# Reading an antibody interface with HypA

The target is the hydrogenase maturation factor HypA from Aquifex aeolicus: MHEFSIVQSLLTLIEDYARENNAKSVTKVVVSIGVLSGVEPHLLEMAFNTFKEGTVAEKAELIMEIEKLKIKCMDCGKESEKEELNMLCPGCGSLNTQIISGQDMFLKSLELEVD

The starting binder is an antibody Fv: VH: EVQLVQSGAEVKKPGSSVKVSCKASGGSLSYYTISWVRQAPGQGLEWMGGIYFIYDTINYAQKFQGRVTITADESTSTAYMELSSLRSEDTAVYYCARYSPLLPTEPQSWGQGTLVTVSS VL: NFMLTQPHSVSESPGKTVTISCTRSSGSIFINYVYWYQQRPGSAPTTVIYRNNQRPSGVPDRFSGSIDSSSNSASLTISGLKTEDEADYYCQSEDSSLDVWVFGGGTKLTVL

A model of the two together, with the target as the first chain:
Amino acid sequence: MHEFSIVQSLLTLIEDYARENNAKSVTKVVVSIGVLSGVEPHLLEMAFNTFKEGTVAEKAELIMEIEKLKIKCMDCGKESEKEELNMLCPGCGSLNTQIISGQDMFLKSLELEVD
Amino acid sequence: EVQLVQSGAEVKKPGSSVKVSCKASGGSLSYYTISWVRQAPGQGLEWMGGIYFIYDTINYAQKFQGRVTITADESTSTAYMELSSLRSEDTAVYYCARYSPLLPTEPQSWGQGTLVTVSS
Amino acid sequence: NFMLTQPHSVSESPGKTVTISCTRSSGSIFINYVYWYQQRPGSAPTTVIYRNNQRPSGVPDRFSGSIDSSSNSASLTISGLKTEDEADYYCQSEDSSLDVWVFGGGTKLTVL
């Protein structure tokens, strides 16, 4: 499963952060999942809960934040969240826009328990 | 900061193979992608292939399919690119580059390059 | 897969602003991230813009990146040009359907 490989990589990253910070355990894992990332949240959650056992994150709560397509209009400056996957500014109709978010799946933050 | 250190320059004969190494400092390869890019003298950057640890996949550019093999040793944080059946037009500087989809604030890191010269 | 087209060369005077374009031939430019690399003669490429418009630590804020959906292109803009900016610049994007990298042909920037 694609999500299974992602979770194994994510847990290795989490273990590296925990070690670098001398953490006893990881209590919370926050991931951002963009609508354009291709990641299925339910599958990711199932994989995380399966593979976290025996790791520093064994008792961690996984928080999944779904990130919509967000754009900034370079003509009017408006930032907009998009329900449709297009680059049209809803304020002025310009196509001179930049993506701010919605493309990634990434580790956003960890909550650690340290000595 | 992460550094990618590549193996030294090589001089090869036509018909032989070359294997270039790329060793990463810091962190596991398992949450990274390693790409191989070459540049012939006076030419642009040309992607050869990449190993995508996060997706557990390896992809090759069509031009190099059948001649290039990308491998890694995670225990030493080292990726390898082997190019076989060398010809004079394979004379180039070979680069590795690394990034992680899981680390959106970390830009791509580039190795220093490895000059491979193919001559008789 | 798609192609990325850059101008072969651009030139501008010190202190001025230059923009280097990177036009995608098929599919929408915004679907995949665009990256920009600077390569000085005899040196490895270095990343000057990643993920469309992000600057790595140590890259001056006079470097900026943008996406234009109407022209299906990305742009690297360098303001306050310095002679040290004279280099080759490459755009790159990923074809996520094939998991391959696509490079532009490169642009030689001359600072006169």
């Amino acid at each position: 499963m694609h999500e299974f490989s992602i979770v194994q990589s994510l847990l290795t990253l989490i273990e590296d952060y925990a070690r670098e910070n001398n953490a006893k355990s990881v209590t919370k894992v926050v991931v951002s999942i963009g609508v354009l990332s291709g990641v299925e949240p339910h599958l990711l959650e199932m994989a995380f809960n399966t593979f976290k056992e025996g790791t520093v994150a064994e008792k961690a709560e996984l928080i999944m934040e779904i990130e919509k397509l967000k754009i900034k209009c370079m003509d009017c400056g408006k930032e907009s969240e998009k329900e449709e996957l297009n680059m049209l500014c809803p304020g002025c109709g310009s196509l001179n826009t930049q993506i701010i978010s919605g493309q990634d799946m990434f580790l956003k933050s960890l909550e650690l328990e340290v000595d | 900061e992460v550094q990618l250190v590549q193996s030294g320059a090589e001089v090869k004969k036509p018909g032989s193979s070359v294997k270039v190494s790329c060793k990463a400092s810091g962190g596991s390869l398992s949450y990274y992608t390693i790409s191989w890019v070459r540049q012939a003298p006076g030419q642009g950057l040309e992607w050869m292939g990449g190993i995508y640890f996060i997706y557990d996949t390896i992809n090759y550019a069509q031009k190099f399919q059948g001649r290039v093999t990308i491998t890694a040793d995670e225990s030493t944080s080292t990726a390898y690119m082997e190019l076989s059946s060398l010809r004079s037009e394979d004379t180039a500087v070979y680069y590795c580059a690394r990034y992680s989809p899981l680390l959106p604030t970390e830009p791509q890191s580039w190795g220093q390059g490895t000059l491979v010269t193919v001559s008789s | 897969n798609f192609m990325l087209t850059q101008p072969h060369s651009v030139s501008e005077s010190p202190g001025k602003t230059v923009t280097i374009s990177c036009t995608r031939s098929s599919g929408s430019i915004f679907i995949n991230y665009v990256y920009w690399y600077q390569q000085r003669p005899g040196s490895a490429p270095t990343t000057v813009i990643y993920r469309n418009n992000q600057r790595p630590s140590g890259v001056p804020d006079r470097f900026s990146g943008s996406i234009d959906s109407s022209s299906n292109s990305a742009s690297l803009t360098i303001s306050g040009l310095k002679t040290e900016d004279e280099a080759d610049y490459y755009c790159q994007s990923e074809d996520s359907s094939l998991d391959v990298w696509v490079f532009g042909g490169g642009t030689k920037l001359t600072v006169l």

The heavy chain lies along a target helix that includes I6, S9, L13 and D16, and reaches a strand at M105 to L107. The light chain meets target M87 and the stretch from L95 to D104. Binder residues are marked heavy or light, all others belong to HypA, and numbering is sequential along each chain. Every structure and change in binding described here is predicted rather than measured.

## The helix and the D104 strand

Step 1. The starting design is the current lead. What does heavy S30Y with light Y33H do to it?

Prediction: The effect on binding is strongly negative. Heavy S30 hydrogen-bonds to S9 through its backbone, while light Y33 rests against Q103 and D104 and hydrogen-bonds to the latter. The variant has no reliable placement, so neither substitution can be singled out.

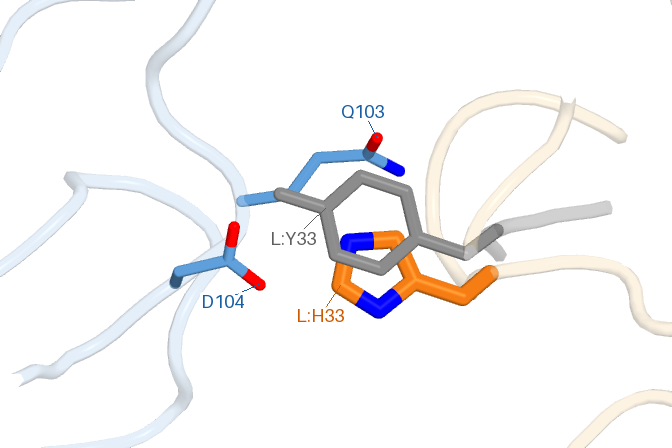
Light Y33H is shown near target Q103 and D104, with the old side chain gray, the new one orange and target residues blue. These views use one predicted model apiece and draw its polar contacts as dashes; some don't hold up in repeat predictions, and the text doesn't count them.

Step 2. How does light Y33R fare alone?

Prediction: It is expected to diminish binding. Arginine forms a salt bridge with D104 but gives up the tyrosine's packing. The binder shifts, and heavy I54 stops packing against I6 and S9. A complementary charge seems a poor substitute for the ring.

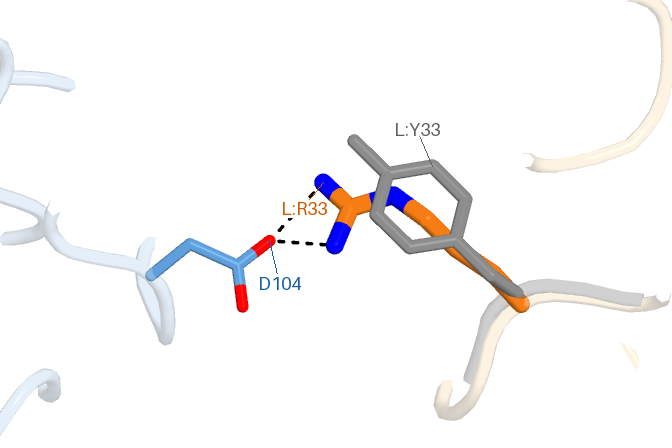
Light Y33R is shown by target D104, with the old binder overlaid on the new pose.

Step 3. What follows from heavy S30Q/Y31V/L102S?

Prediction: Computed binding falls sharply. In the current lead, heavy Y31 covers S9, T12 and L13 and hydrogen-bonds to D16, while heavy L102 sits among S9, L10, L13 and M105. Shrinking both plausibly removes much of this packing, although no dependable structure emerges to confirm it.

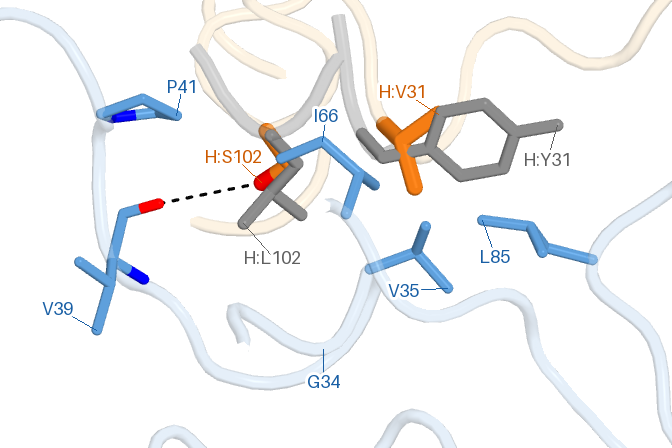
Heavy L102S and Y31V appear with target G34, V35, V39, P41, I66 and L85, the old binder overlaid on the new pose.

Step 4. And heavy D56H/P104Y with light R51S?

Prediction: The effect is strongly negative. Heavy D56 only grazes S5, but heavy P104 leans on F106 and light R51 forms a salt bridge with D104. Serine cannot keep that charge pair, which is one possible cause; the variant's placement is too uncertain to say more.

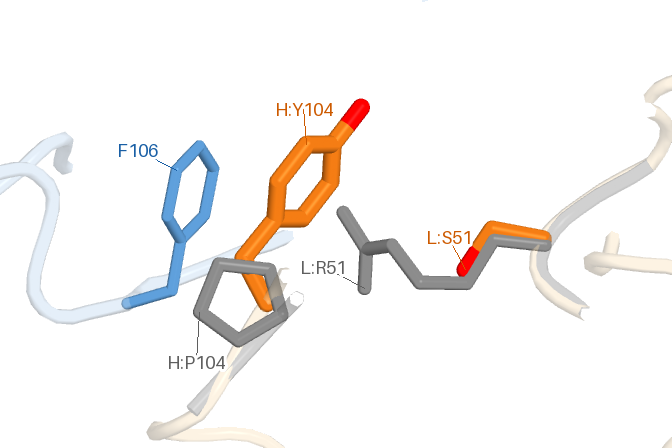
Heavy P104Y and light R51S appear with target F106, the old binder overlaid on the new pose.

## The patch around M87 and T97

Step 5. What happens with heavy Q108P and light F30Q?

Prediction: The pair is expected to boost binding greatly, and the variant becomes the current lead. Light F30 packs against M87 and I99; glutamine keeps the M87 contact and hydrogen-bonds to the backbone of T97. An amide suits exposed backbone, but heavy P108 may contribute indirectly, even though that position makes no lasting target contact before or after.

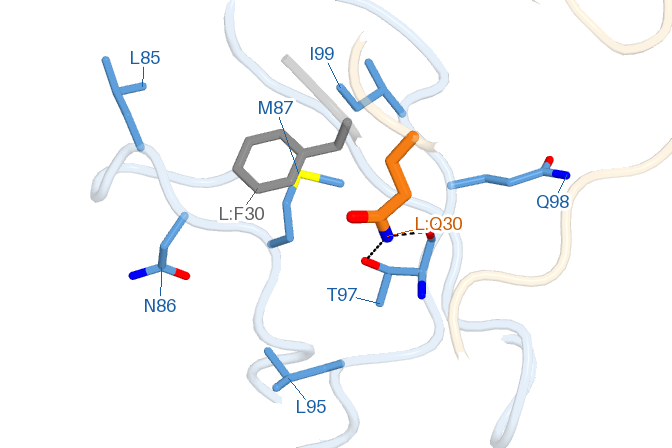
Light F30Q is shown among target residues including M87, T97 and I99.

Step 6. How does light Q30F/I31H compare?

Prediction: It diminishes modelled binding. Phenylalanine regains I99 but forfeits the bond to T97. Light H31 merely brushes Q103, where isoleucine made a backbone hydrogen bond. Either loss could matter.

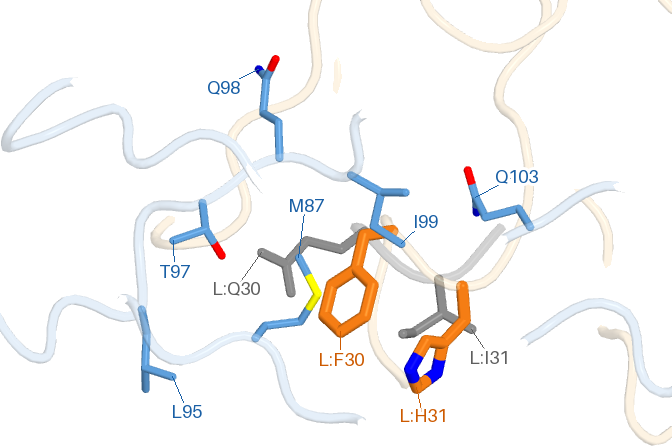
Light Q30F/I31H is shown with target residues including M87, T97, I99 and Q103.

Step 7. What about heavy L103T with light Q30D?

Prediction: A large negative effect results. Heavy T103 still touches L13, though it offers that hydrophobic residue a more polar partner. Light D30, shorter than glutamine and charged, loses both the M87 packing and the T97 bond.

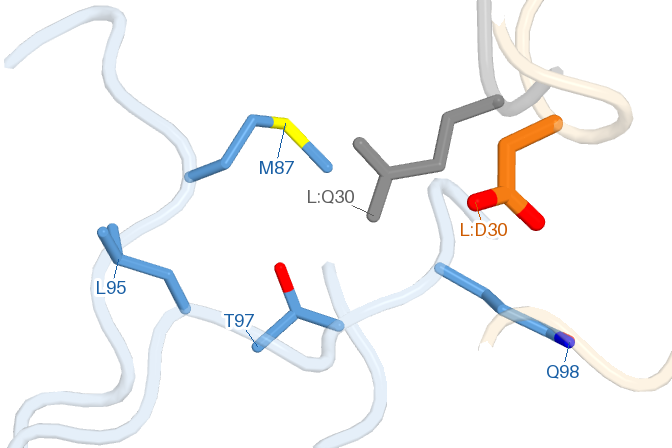
Light Q30D is shown beside target M87, L95, T97 and Q98.

## Between helix and strand

Step 8. Does heavy L102M with light N53H change anything?

Prediction: Computed binding stays about level, and the current lead is retained. Heavy M102 contacts I6, S9 and L10, giving up leucine's L13 and M105 contacts and its backbone bond with L107. Light H53 adds a hydrogen bond to Q98. Gains and losses may cancel.

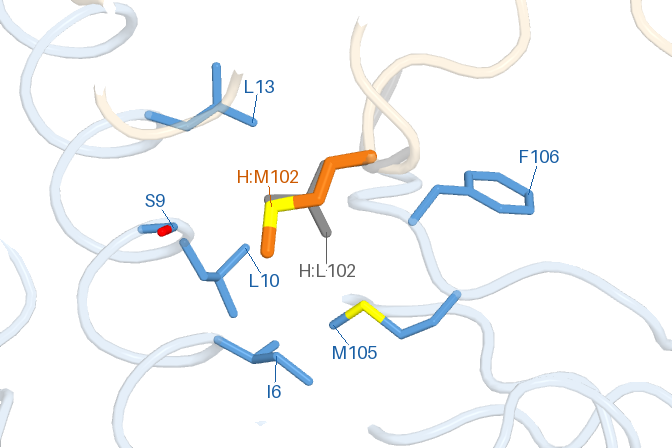
Heavy L102M is shown among target I6, S9, L10, L13, M105 and F106.

Step 9. What do the aromatic rings of heavy I54F/L102W bring?

Prediction: Their effect is negative. Heavy W102 keeps the L107 backbone bond and reaches further, to residues including V31 and F106. Heavy F54 gains M105 but loses its backbone bond to S5, and heavy S30 loses its own to S9. The extra bulk may disturb hydrogen bonding along the helix.

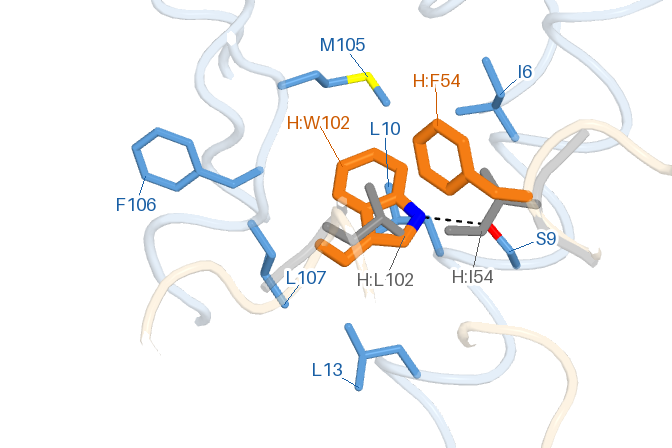
Heavy I54F/L102W is shown with target residues including I6, S9, M105 and L107.

## The first light loop and the helix contacts

Step 10. How much does light I31L matter?

Prediction: It is expected to boost binding, and it joins the current lead. Leucine keeps the backbone bond to Q103 and adds packing against M87. Branching one carbon further from the backbone probably helps it reach the methionine.

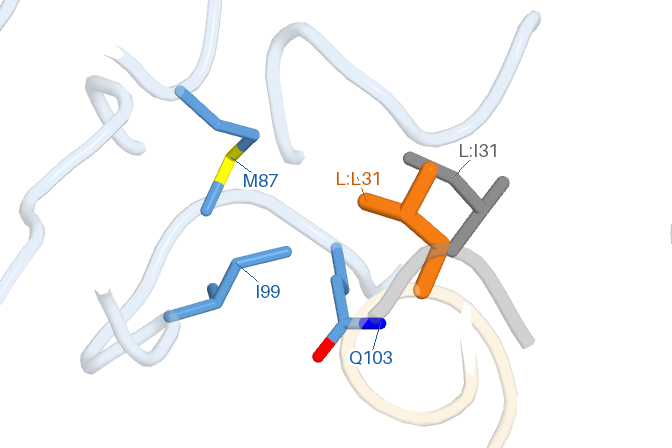
Light I31L is shown beside target M87, I99 and Q103.

Step 11. What comes of heavy Y31S/Y55V?

Prediction: Modelled binding drops steeply. Heavy S31 still meets T12 and L13 but lacks tyrosine's contacts with S9 and D16. Heavy V55 no longer reaches H2 or I6, and neighbouring backbone bonds to S5 and I6 disappear. New hydrogen bonds from heavy S28 and S30 apparently cannot compensate.

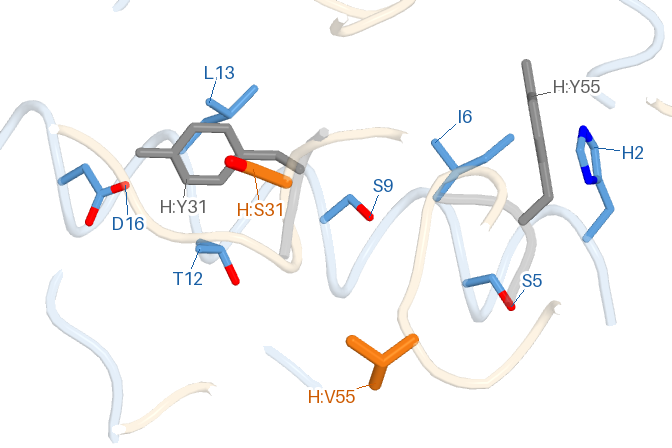
Heavy Y31S/Y55V is shown along target H2, S5, I6, S9, T12, L13 and D16.

Step 12. What does light Q30D do by itself?

Prediction: The effect is negative. Aspartate only skims the surface around T97, with no hydrogen bond to it, and light positions 30 and 31 both lose M87. The larger drop in step 7 suggests that heavy L103T also carries a cost, although the two steps begin from different leads.

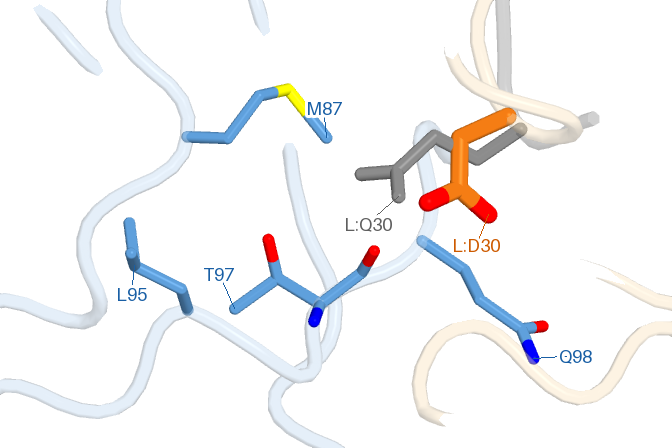
Light Q30D is shown with target M87, L95, T97 and Q98.

Step 13. Where does heavy Y55F with light Q30Y/L31I land?

Prediction: It is expected to diminish binding greatly. Heavy F55 preserves the contacts with H2 and I6. Light Y30 lies against M87 and I99 without bonding to T97, and light I31 loses M87, undoing step 10. The backbone bond between heavy L102 and target L107 also goes. The light substitutions look the likelier cause, but this step does not separate them.

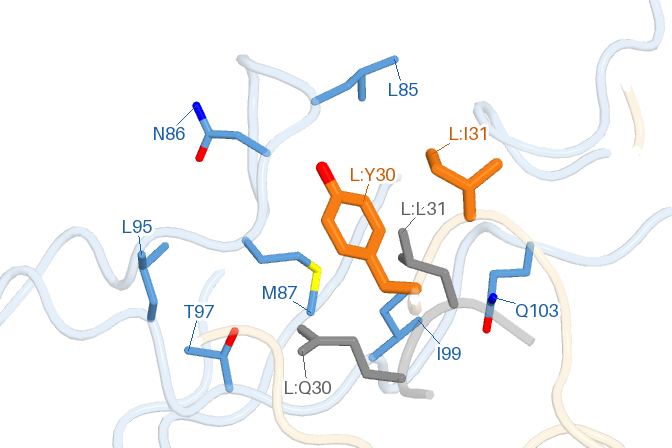
Light Q30Y/L31I is shown among target residues including M87, T97, I99 and Q103.

Step 14. And light Q30L alone?

Prediction: The computed effect is strongly negative. Leucine leaves M87 and T97 for K72 and I100, while heavy F53 and I54 each lose a backbone bond to the helix. Since leucine is close to glutamine in size, the missing amide is a likely explanation.

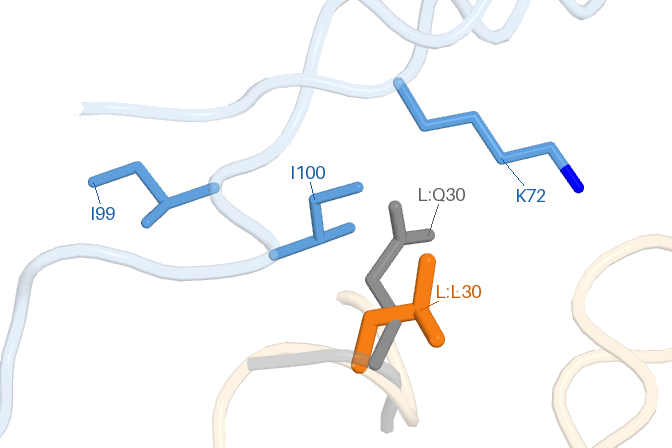
Light Q30L appears with target K72, I99 and I100, the old binder overlaid on the new pose.

Step 15. What results from heavy I54V/L103V with light D99Y?

Prediction: The effect is positive, and all three substitutions are kept. Heavy V54 still packs against I6 and S9, though a backbone bond with I6 is lost, and heavy V103 still meets L13. Light Y99 just grazes H2, where aspartate had no lasting contact. Heavy S28 and S30 gain hydrogen bonds to D16 and T12, perhaps reflecting a better fit along the helix, but no single substitution can take the credit.

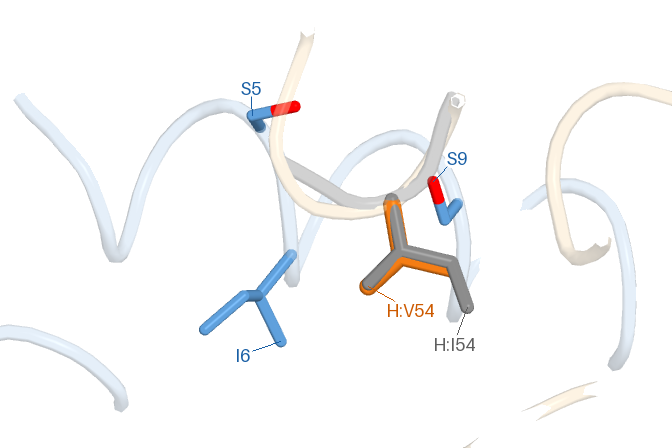
Heavy I54V is shown beside target S5, I6 and S9.

## The whole interface

The best design overall carries heavy I54V/L103V/Q108P and light F30Q/I31L/D99Y. It is predicted to bind far better than the start, with a confidently modelled interface.

Its sequence is: VH: EVQLVQSGAEVKKPGSSVKVSCKASGGSLSYYTISWVRQAPGQGLEWMGGIYFVYDTINYAQKFQGRVTITADESTSTAYMELSSLRSEDTAVYYCARYSPLVPTEPPSWGQGTLVTVSS VL: NFMLTQPHSVSESPGKTVTISCTRSSGSIQLNYVYWYQQRPGSAPTTVIYRNNQRPSGVPDRFSGSIDSSSNSASLTISGLKTEDEADYYCQSEDSSLYVWVFGGGTKLTVL

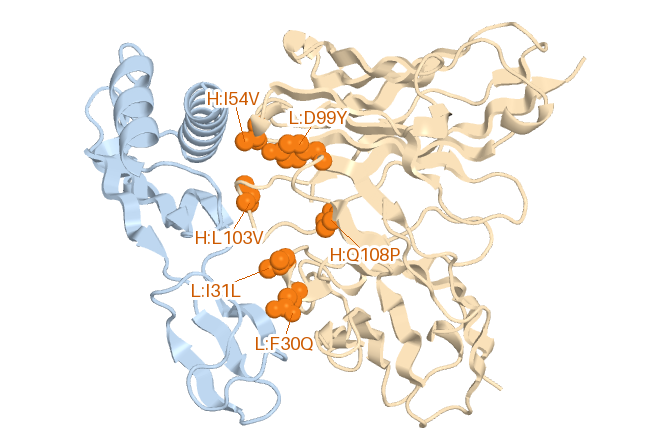
The final complex is shown with the target pale blue, the binder pale orange and the side chains that differ from the start as orange spheres.

Along the target helix, the predictions favor tyrosines at heavy 31 and 55 and modest aliphatic side chains at heavy 54, 102 and 103. On the strand, they favor retaining heavy P104 against F106, and light Y33 and R51 around D104. Much of this evidence comes from combined substitutions, so individual contributions remain uncertain.

The clearest preferences lie in the first light loop. Light 30 does best with glutamine, whose neutral amide reaches the T97 backbone while its side chain rests on M87. Light 31 does better with leucine than isoleucine, although its M87 contact does not persist in the final model.

The predictions disfavor aspartate or leucine at light 30 and arginine at light 33. They also weigh against combinations that put a ring at light 30, shrink heavy 31 and 55 together, or crowd heavy 54 and 102 with aromatics.